Side-chain replacements in a nanobody modelled against a Micromonosporaceae flavin reductase

The site on this Micromonosporaceae flavin reductase poses a mixed chemical problem. Its helices expose aliphatic and aromatic groups among charged side chains, and beside them runs a proline-rich loop carrying an arginine. A binder has to cover the nonpolar surface while accommodating the polar groups around it. All structures and changes in binding described here are computed, and none is measured.

The target sequence, which may be one domain of the enzyme, is: MSGSRSHIPSRPLWYCHSCPGVPWPCPPARASLLAEYADDRTALAVYLGSNLYEALADLHRLRPNPGPDAAAVFARFLAWAVPPRAPYWPEGEPSRNQRP

The starting binder, a nanobody of 122 residues, is: QVQLVETGGGLVQAGGSLRLSCAASGNNIIVVFMGWYRQAPGKQRELVAAINIKGRPAYADSVQGRFTISRDNAKNAVYLQMNSLTPEDTAVYFCNAFVLYLDGDIGYGFYWGQGTQVTVSS

A model of the two together, with the target as the first chain:
């Protein structure tokens, strides 16, 4: 059959269903999502945030102590598609400390 | 910008109940999920309960069946009903929220409240 299979997450570890051993969202999933949501980046952000929520819950249940590294999960699920809003480091910020 | 305001903590006897509330303030935002964590002295902050925009809850095993999280999307508020409390539930409870900003370019933020003390006496 065609290799056009969707790259969806396999729970509860959230590996890509179609890429053995690769954490979702895998590179093909990221590309497909950007294309699918090209005209509605808000809907993409909500979808990724919903998956982030489910992943945090699944991973916490699997290992409640010390629990998942939330920052790493945020970066994996969301940072490639939706920038963090704070803190802001505008271009032209003095390079001395690179922070407000 | 976004502020989380927690209320409802206090002192209660074992077996008693408390209800915590938290509301996220801000314009042009979507609150994708909210939750409650707690931290007892000398311990790491741990998840208690969380709820997404569709109302699907998640609970730590230690509170399953005793605590109920709910959400009012119109108010960007989350509530934690805590029943059958024991001294082991004594902690500072922190609300958190994952927020999407809609003004200008889309962005996200993750925010914590200041915490509210819950003390359960025997």
């Amino acid at each position: 059959m065609s290799g056009s299979r969707s790259h969806i997450p396999s729970r509860p570890l959230w590996y890509c269903h179609s890429c053995p051993g690769v954490p979702w969202p895998c590179p093909p999933a990221r590309a497909s999502l950007l294309a699918e949501y090209a005209d509605d980046r808000t809907a993409l952000a909500v979808y990724l945030g919903s998956n982030l929520y489910e992943a945090l819950a699944d991973l916490h249940r699997l290992r409640p102590n010390p629990g998942p590294d939330a920052a790493a999960v945020f970066a994996r699920f969301l940072a490639w598609a939706v920038p963090p809003r704070a803190p802001y480091w505008p271009e032209g910020e003095p390079s001395r400390n690179q922070r407000p | 910008q976004v502020q989380l305001v927690e209320t409802g903590g206090g002192l209660v006897q074992a077996g008693g109940s408390l209800r915590l509330s938290c509301a996220a303030s801000g314009n042009n935002i979507i609150v994708v999920f909210m939750g409650w964590y707690r931290q007892a002295p000398g311990k790491q902050r741990e998840l208690v309960a969380a709820i997404n925009i569709k109302g699907r809850p998640a609970y730590a095993d230690s509170v399953q069946g005793r605590f109920t999280i709910s959400r009012d999307n119109a108010k960007n508020a989350v509530y934690l009903q805590m029943n059958s409390l024991t001294p082991e539930d004594t902690a500072v409870y922190f609300c958190n929220a994952f927020v999407l900003y809609l003004d200008g370019d889309i962005g996200y933020g993750f925010y914590w409240g200041q915490g509210t003390q819950v003390t359960v006496s025997s």

Numbering is sequential along each chain rather than following an antibody scheme. Each variant carries one replacement in the binder and is compared with the parent, the best design up to that point.

With Leu100→Met in CDR3, the binder is predicted to bind the target far worse. The parent's leucine packs against Ala45 and Val46 on a target helix, whereas the variant cannot be placed on the target with confidence. Methionine is also hydrophobic but is longer and more flexible, which suggests that this patch suits a compact, branched side chain.

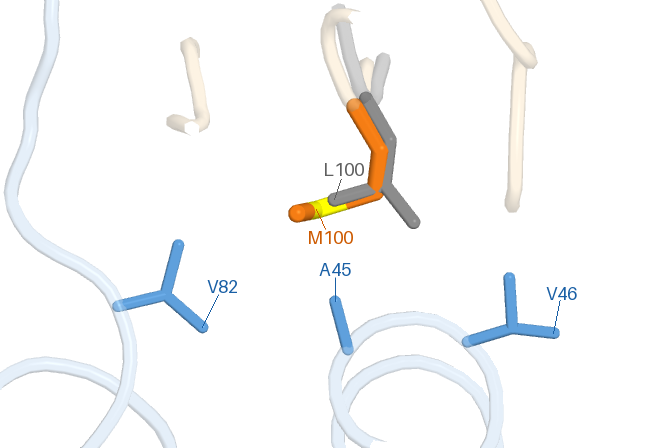
Leu100→Met beside target Ala45, Val46 and Val82, with the old side chain gray, the new one orange and the target's residues blue. In every panel, a dashed line is a polar contact in that particular model; only those that persist from model to model count as bonds in the text.

Ala50→Asp, in CDR2, is predicted to be a weaker binder than the parent. Alanine packs against target Tyr53 and hydrogen-bonds to it through the backbone. Aspartate keeps the packing and bonds through its side chain instead, but neighboring contacts suffer. Binder Leu47 leaves target His60, binder Arg56 stops packing on target Glu54, and binder Ala58 loses its backbone bond to Tyr53. The larger, charged group appears to disturb a close fit.

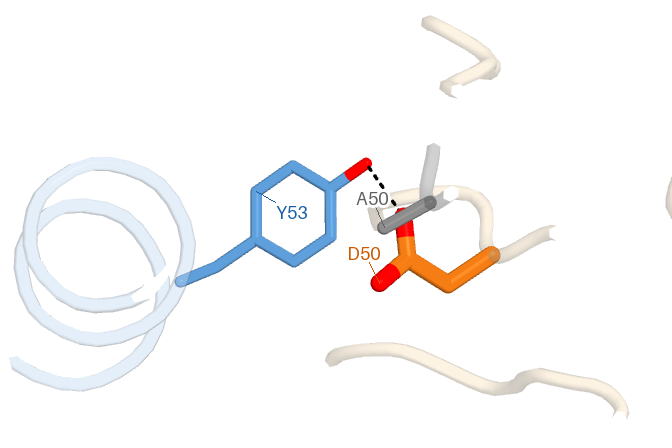
Ala50→Asp with target Tyr53.

In the modelled complex, Leu100→Arg binds far less favorably than the parent. Leucine's packing on target Ala45 and Val46 gives way to an uncertain binding arrangement. A long, charged side chain is a poor match for these small nonpolar residues, although the similar result with methionine suggests that shape matters as well as charge.

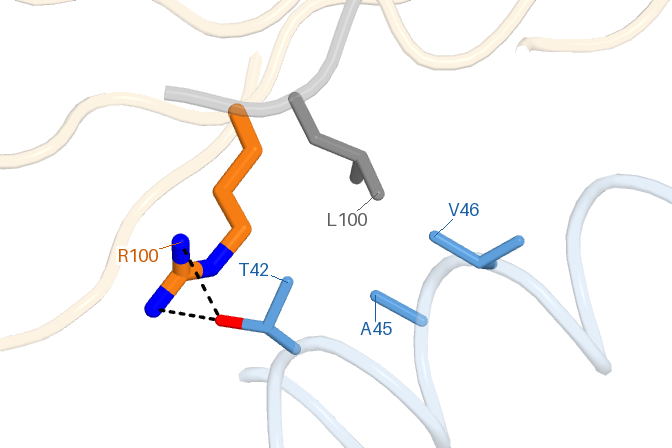
Leu100→Arg with target Thr42, Ala45 and Val46.

The Asn52→Ile variant, altered in CDR2, is predicted to engage the target less strongly. Asparagine packs on target Tyr53, and isoleucine keeps that contact while also reaching target Ser50. Binder Arg56, however, no longer packs on target Glu54. A branched hydrocarbon may suit these polar surroundings less well than an amide, despite touching more of the target.

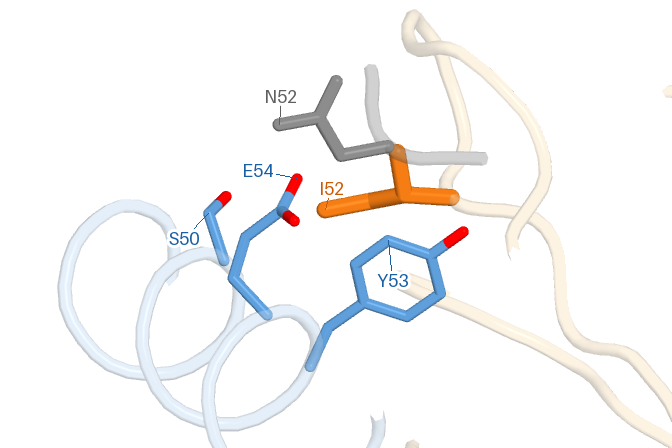
Asn52→Ile with target Ser50, Tyr53 and Glu54.

The computed binding of Pro57→Met, also in CDR2, is judged worse than the parent's. Both side chains only graze target Tyr53, so the contacts do not explain the result. Proline restricts the backbone, and one possibility is that it helps hold the neighboring binder residues in position.

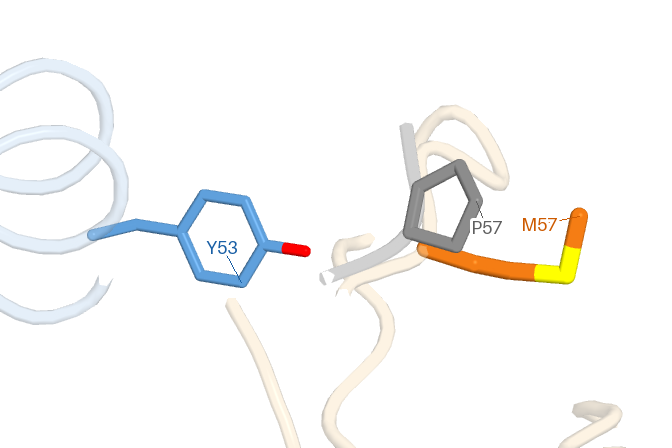
Pro57→Met with target Tyr53.

One would expect Val32→Asn, in CDR1, to bind about as tightly as the parent. Valine lies against target Gly49, where the absence of a side chain leaves the helix backbone accessible. Asparagine packs there too but adds no hydrogen bond, and binder Arg56 loses its packing on target Glu54. The position appears to tolerate a polar group of about valine's size.

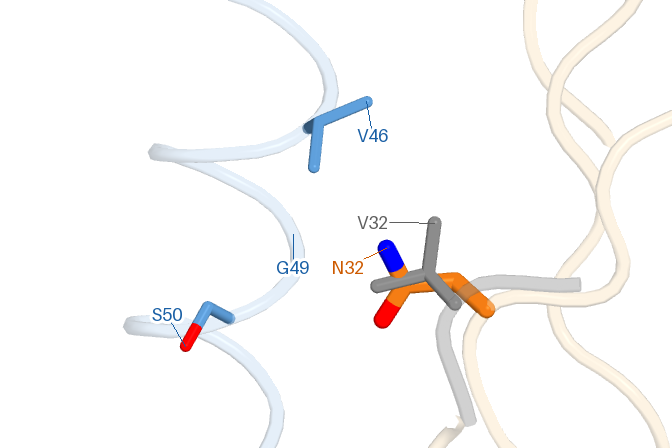
Val32→Asn with target Val46, Gly49 and Ser50.

With Leu102→Tyr in CDR3, the binder is expected to bind worse. Leucine makes only marginal contact with target Thr42, and the tyrosine variant has no reliable modelled position. So slight an original contact offers little explanation, though the larger ring may be hard to fit into the loop.

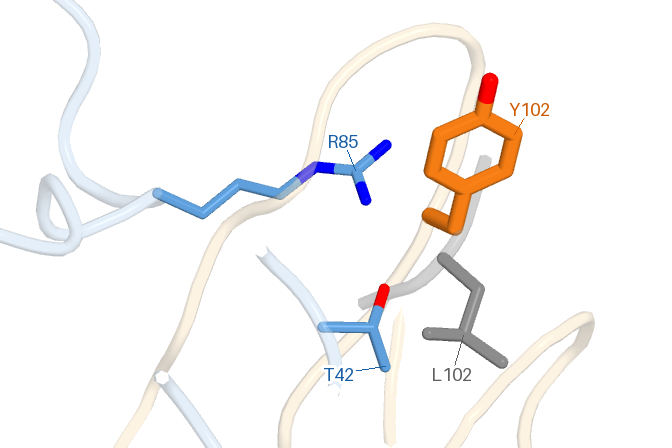
Leu102→Tyr, laid onto the parent's pose, with target Thr42 and Arg85.

Phe33→Tyr, in CDR1, is a weaker predicted binder than the parent. Phenylalanine sits against a hydrophobic cluster formed by target Leu52, Tyr53 and Phe74, while the variant's placement is uncertain. The only addition is a hydroxyl, which may lack either room or a hydrogen-bonding partner in this cluster.

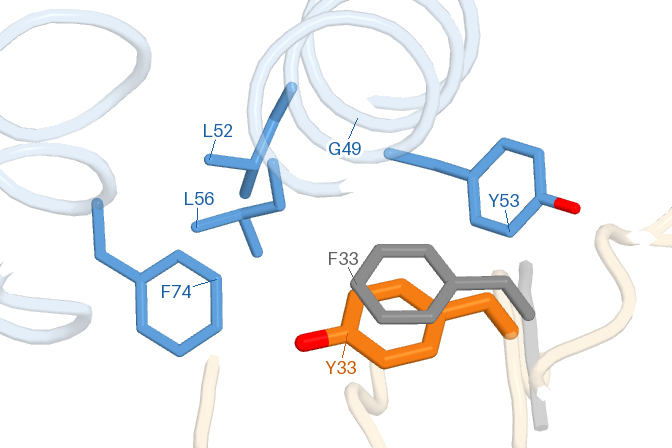
Phe33→Tyr with target Gly49, Leu52, Tyr53, Leu56 and Phe74.

In the modelled complex, Phe33→Val also binds less favorably than the parent. No dependable arrangement emerges, and valine is probably too short to span target Leu52, Tyr53 and Phe74 as the ring does. Together with the tyrosine result, this points to a need for both aromatic bulk and a nonpolar tip.

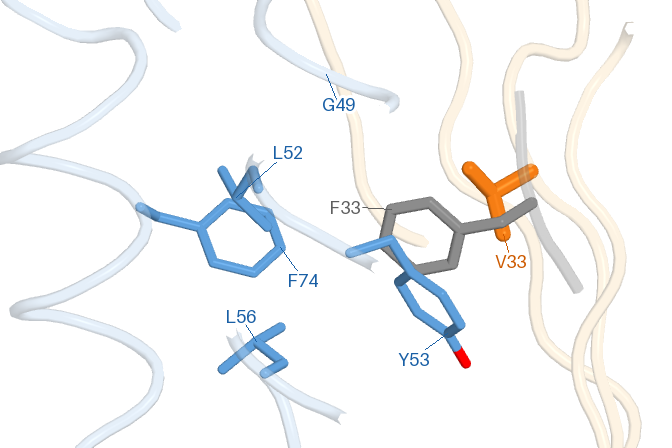
Phe33→Val with target Gly49, Leu52, Tyr53, Leu56 and Phe74.

The Phe110→Gly variant, altered in CDR3, is predicted to engage the target about as strongly as the parent. The ring's packing on target Phe74 disappears, and glycine merely brushes target Pro87 and Tyr88. Binder Tyr108 now packs on Phe74, which may compensate for the loss. With no clear gain, the parent keeps its phenylalanine.

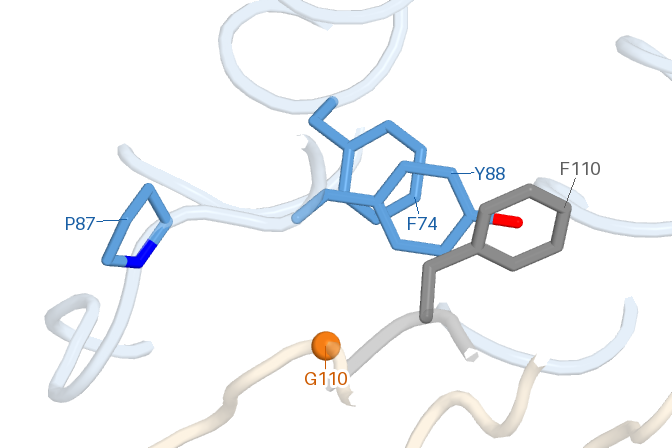
Phe110→Gly with target Phe74, Pro87 and Tyr88.

For Tyr108→Asp, in CDR3, predicted binding is judged far worse. Tyrosine packs on target Leu78, Val82, Pro83 and Pro84, and its backbone hydrogen-bonds to the backbone of target Pro83 and Arg85. The variant yields no trustworthy arrangement. Aspartate could in principle make the same backbone bonds, so the likely cause is the exchange of a broad ring for a short, charged group on a nonpolar surface.

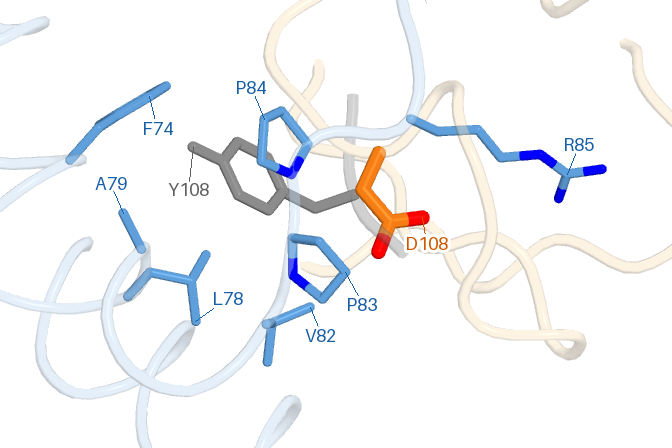
Tyr108→Asp, laid onto the parent's pose, with target Phe74, Leu78, Ala79, Val82, Pro83, Pro84 and Arg85.

One would expect Tyr101→Pro, in CDR3, to bind far more weakly than the parent. Tyrosine packs against target Arg85, while the proline variant has no well-defined place on the target. Besides removing that ring, proline eliminates a backbone hydrogen-bond donor and restricts the chain, which could distort the loop.

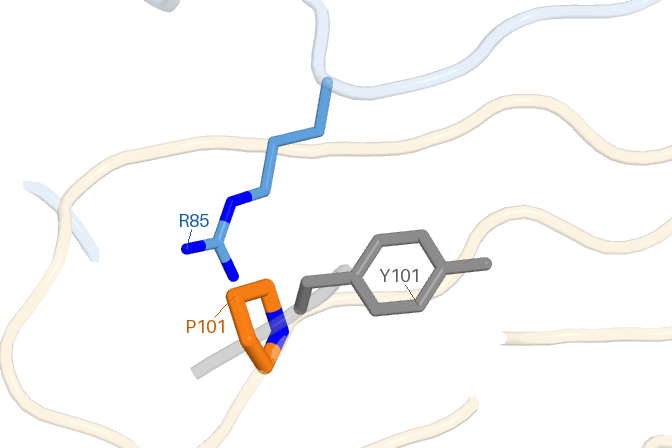
Tyr101→Pro with target Arg85.

With Tyr101→Asn, the binder is predicted to bind better, and this variant becomes the parent. Asparagine still packs on target Arg85, although binder Asp103 loses its salt bridge to that residue. In the new parent, the backbones of binder Asp103 and Asp105 hydrogen-bond to Arg85. The smaller amide may let the loop settle around the arginine. An aromatic ring is evidently unnecessary here, which makes backbone distortion the likelier explanation for the proline result.

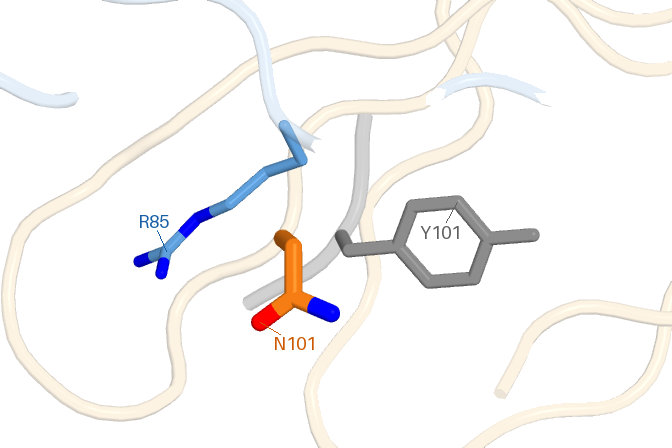
Tyr101→Asn with target Arg85.

Gly104→Trp, in CDR3, is predicted to be a far weaker binder than the new parent. Glycine is barely in contact with target Arg85, and the tryptophan variant cannot be positioned reliably. Since this glycine lies between the two aspartates that bond to Arg85, a bulky side chain may crowd the loop or prevent a turn that glycine allows.

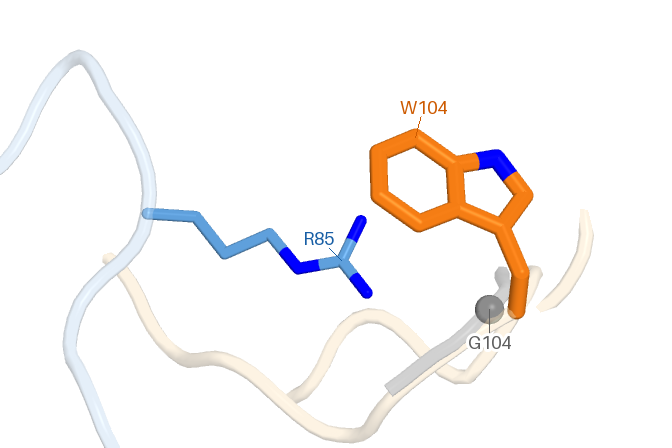
Gly104→Trp with target Arg85.

In the modelled complex, Gly107→Leu binds less favorably than the parent. This CDR3 glycine lightly touches target Val82, Pro83 and Arg85. Leucine packs on Pro83 and Arg85, but binder Asp103 and Asp105 both lose their backbone hydrogen bonds to Arg85. The added packing appears to be worth less than the polar contacts it displaces.

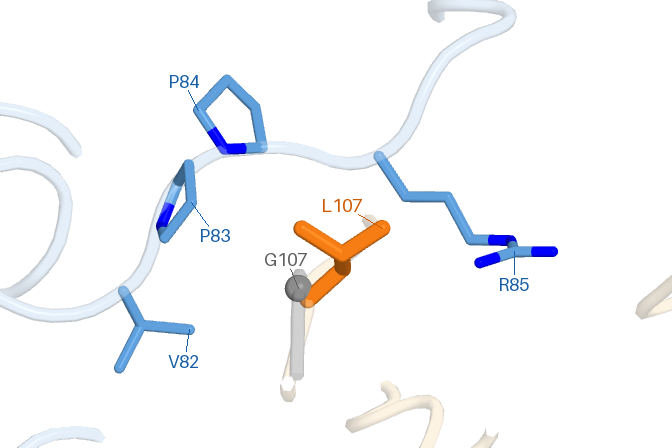
Gly107→Leu with target Val82, Pro83, Pro84 and Arg85.

The Val32→Gln variant is predicted to engage the target more strongly and is carried forward along with Asn101. Glutamine retains valine's packing on target Gly49 and adds a hydrogen bond to the backbone of target Val46. Asparagine, tested in the earlier parent, makes no such bond, so glutamine's extra methylene probably supplies the necessary reach.

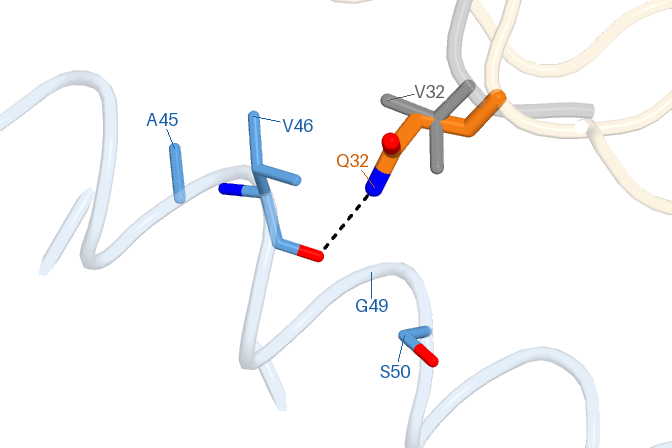
Val32→Gln with target Ala45, Val46, Gly49 and Ser50.

The computed binding of Ala50→Thr is judged far worse than the parent's. Threonine keeps alanine's packing and backbone bond to target Tyr53 and adds a side-chain hydrogen bond. However, the binder shifts on the target, and its Tyr108 loses both packing on target Pro83 and Pro84 and the backbone bond to Pro83. As with aspartate, a larger residue here seems to cost contacts elsewhere.

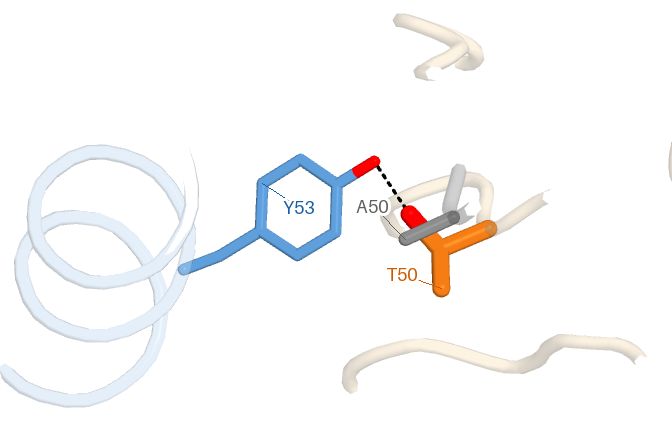
Ala50→Thr with target Tyr53.

One would expect Ala58→Tyr, in CDR2, to bind more tightly than the parent, and the replacement is retained. In this parent, alanine only skims target Tyr53 and Ala57. Tyrosine packs on target Ala57, His60 and Arg61 and hydrogen-bonds to His60 and the backbone of Arg61, while its own backbone bonds to Tyr53. A ring with a polar tip appears well suited to this partly polar stretch of helix.

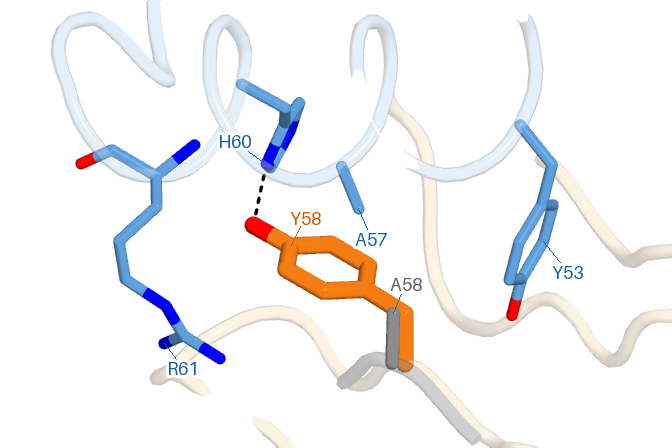
Ala58→Tyr with target Tyr53, Ala57, His60 and Arg61.

The best design overall combines Val32→Gln/Ala58→Tyr/Tyr101→Asn. It is predicted to bind far better than the starting nanobody, and its interface is modelled with confidence.

Its sequence is: QVQLVETGGGLVQAGGSLRLSCAASGNNIIVQFMGWYRQAPGKQRELVAAINIKGRPYYADSVQGRFTISRDNAKNAVYLQMNSLTPEDTAVYFCNAFVLNLDGDIGYGFYWGQGTQVTVSS

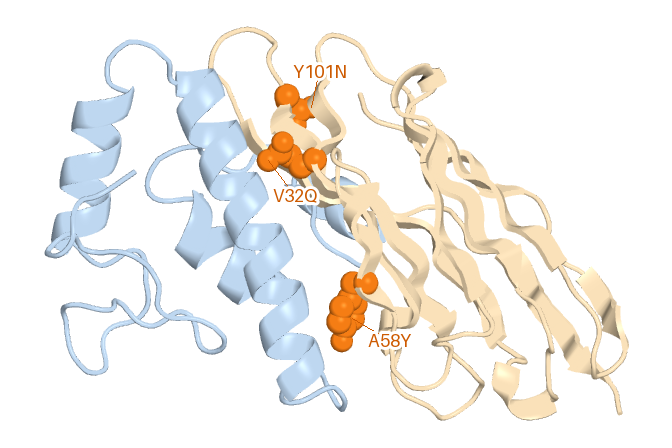
The whole final complex, with the target pale blue, the binder pale orange and the side chains that differ from the start as orange spheres.

The predictions favor a binder that covers the target's nonpolar surface with closely fitted side chains. These are Phe33 against target Leu52, Tyr53 and Leu56, Leu100 against target Ala45 and Val46, and Tyr108 against target Phe74, Leu78 and the proline-rich loop. Binder Phe98 also packs on target Leu52, Phe74 and Leu78 but remains untested, while the ring at binder position 110 appears dispensable.

Around this core, the predictions favor polar side chains of suitable reach: glutamine at binder position 32 for the backbone of target Val46, tyrosine at 58 for target His60 and Arg61, and asparagine at 101 beside target Arg85. The final model also has untested salt bridges from binder Arg56 to target Glu54 and from binder Asp61 to target Arg61.

The predictions favor keeping binder Ala50 small and retaining Asn52, Pro57, Leu102, Gly104 and Gly107. They weigh against charged side chains on the nonpolar patches, proline at binder position 101, and added bulk where the binder fits closely around target Tyr53 or Arg85. At those two sites, a new contact is unlikely to help if it displaces existing ones.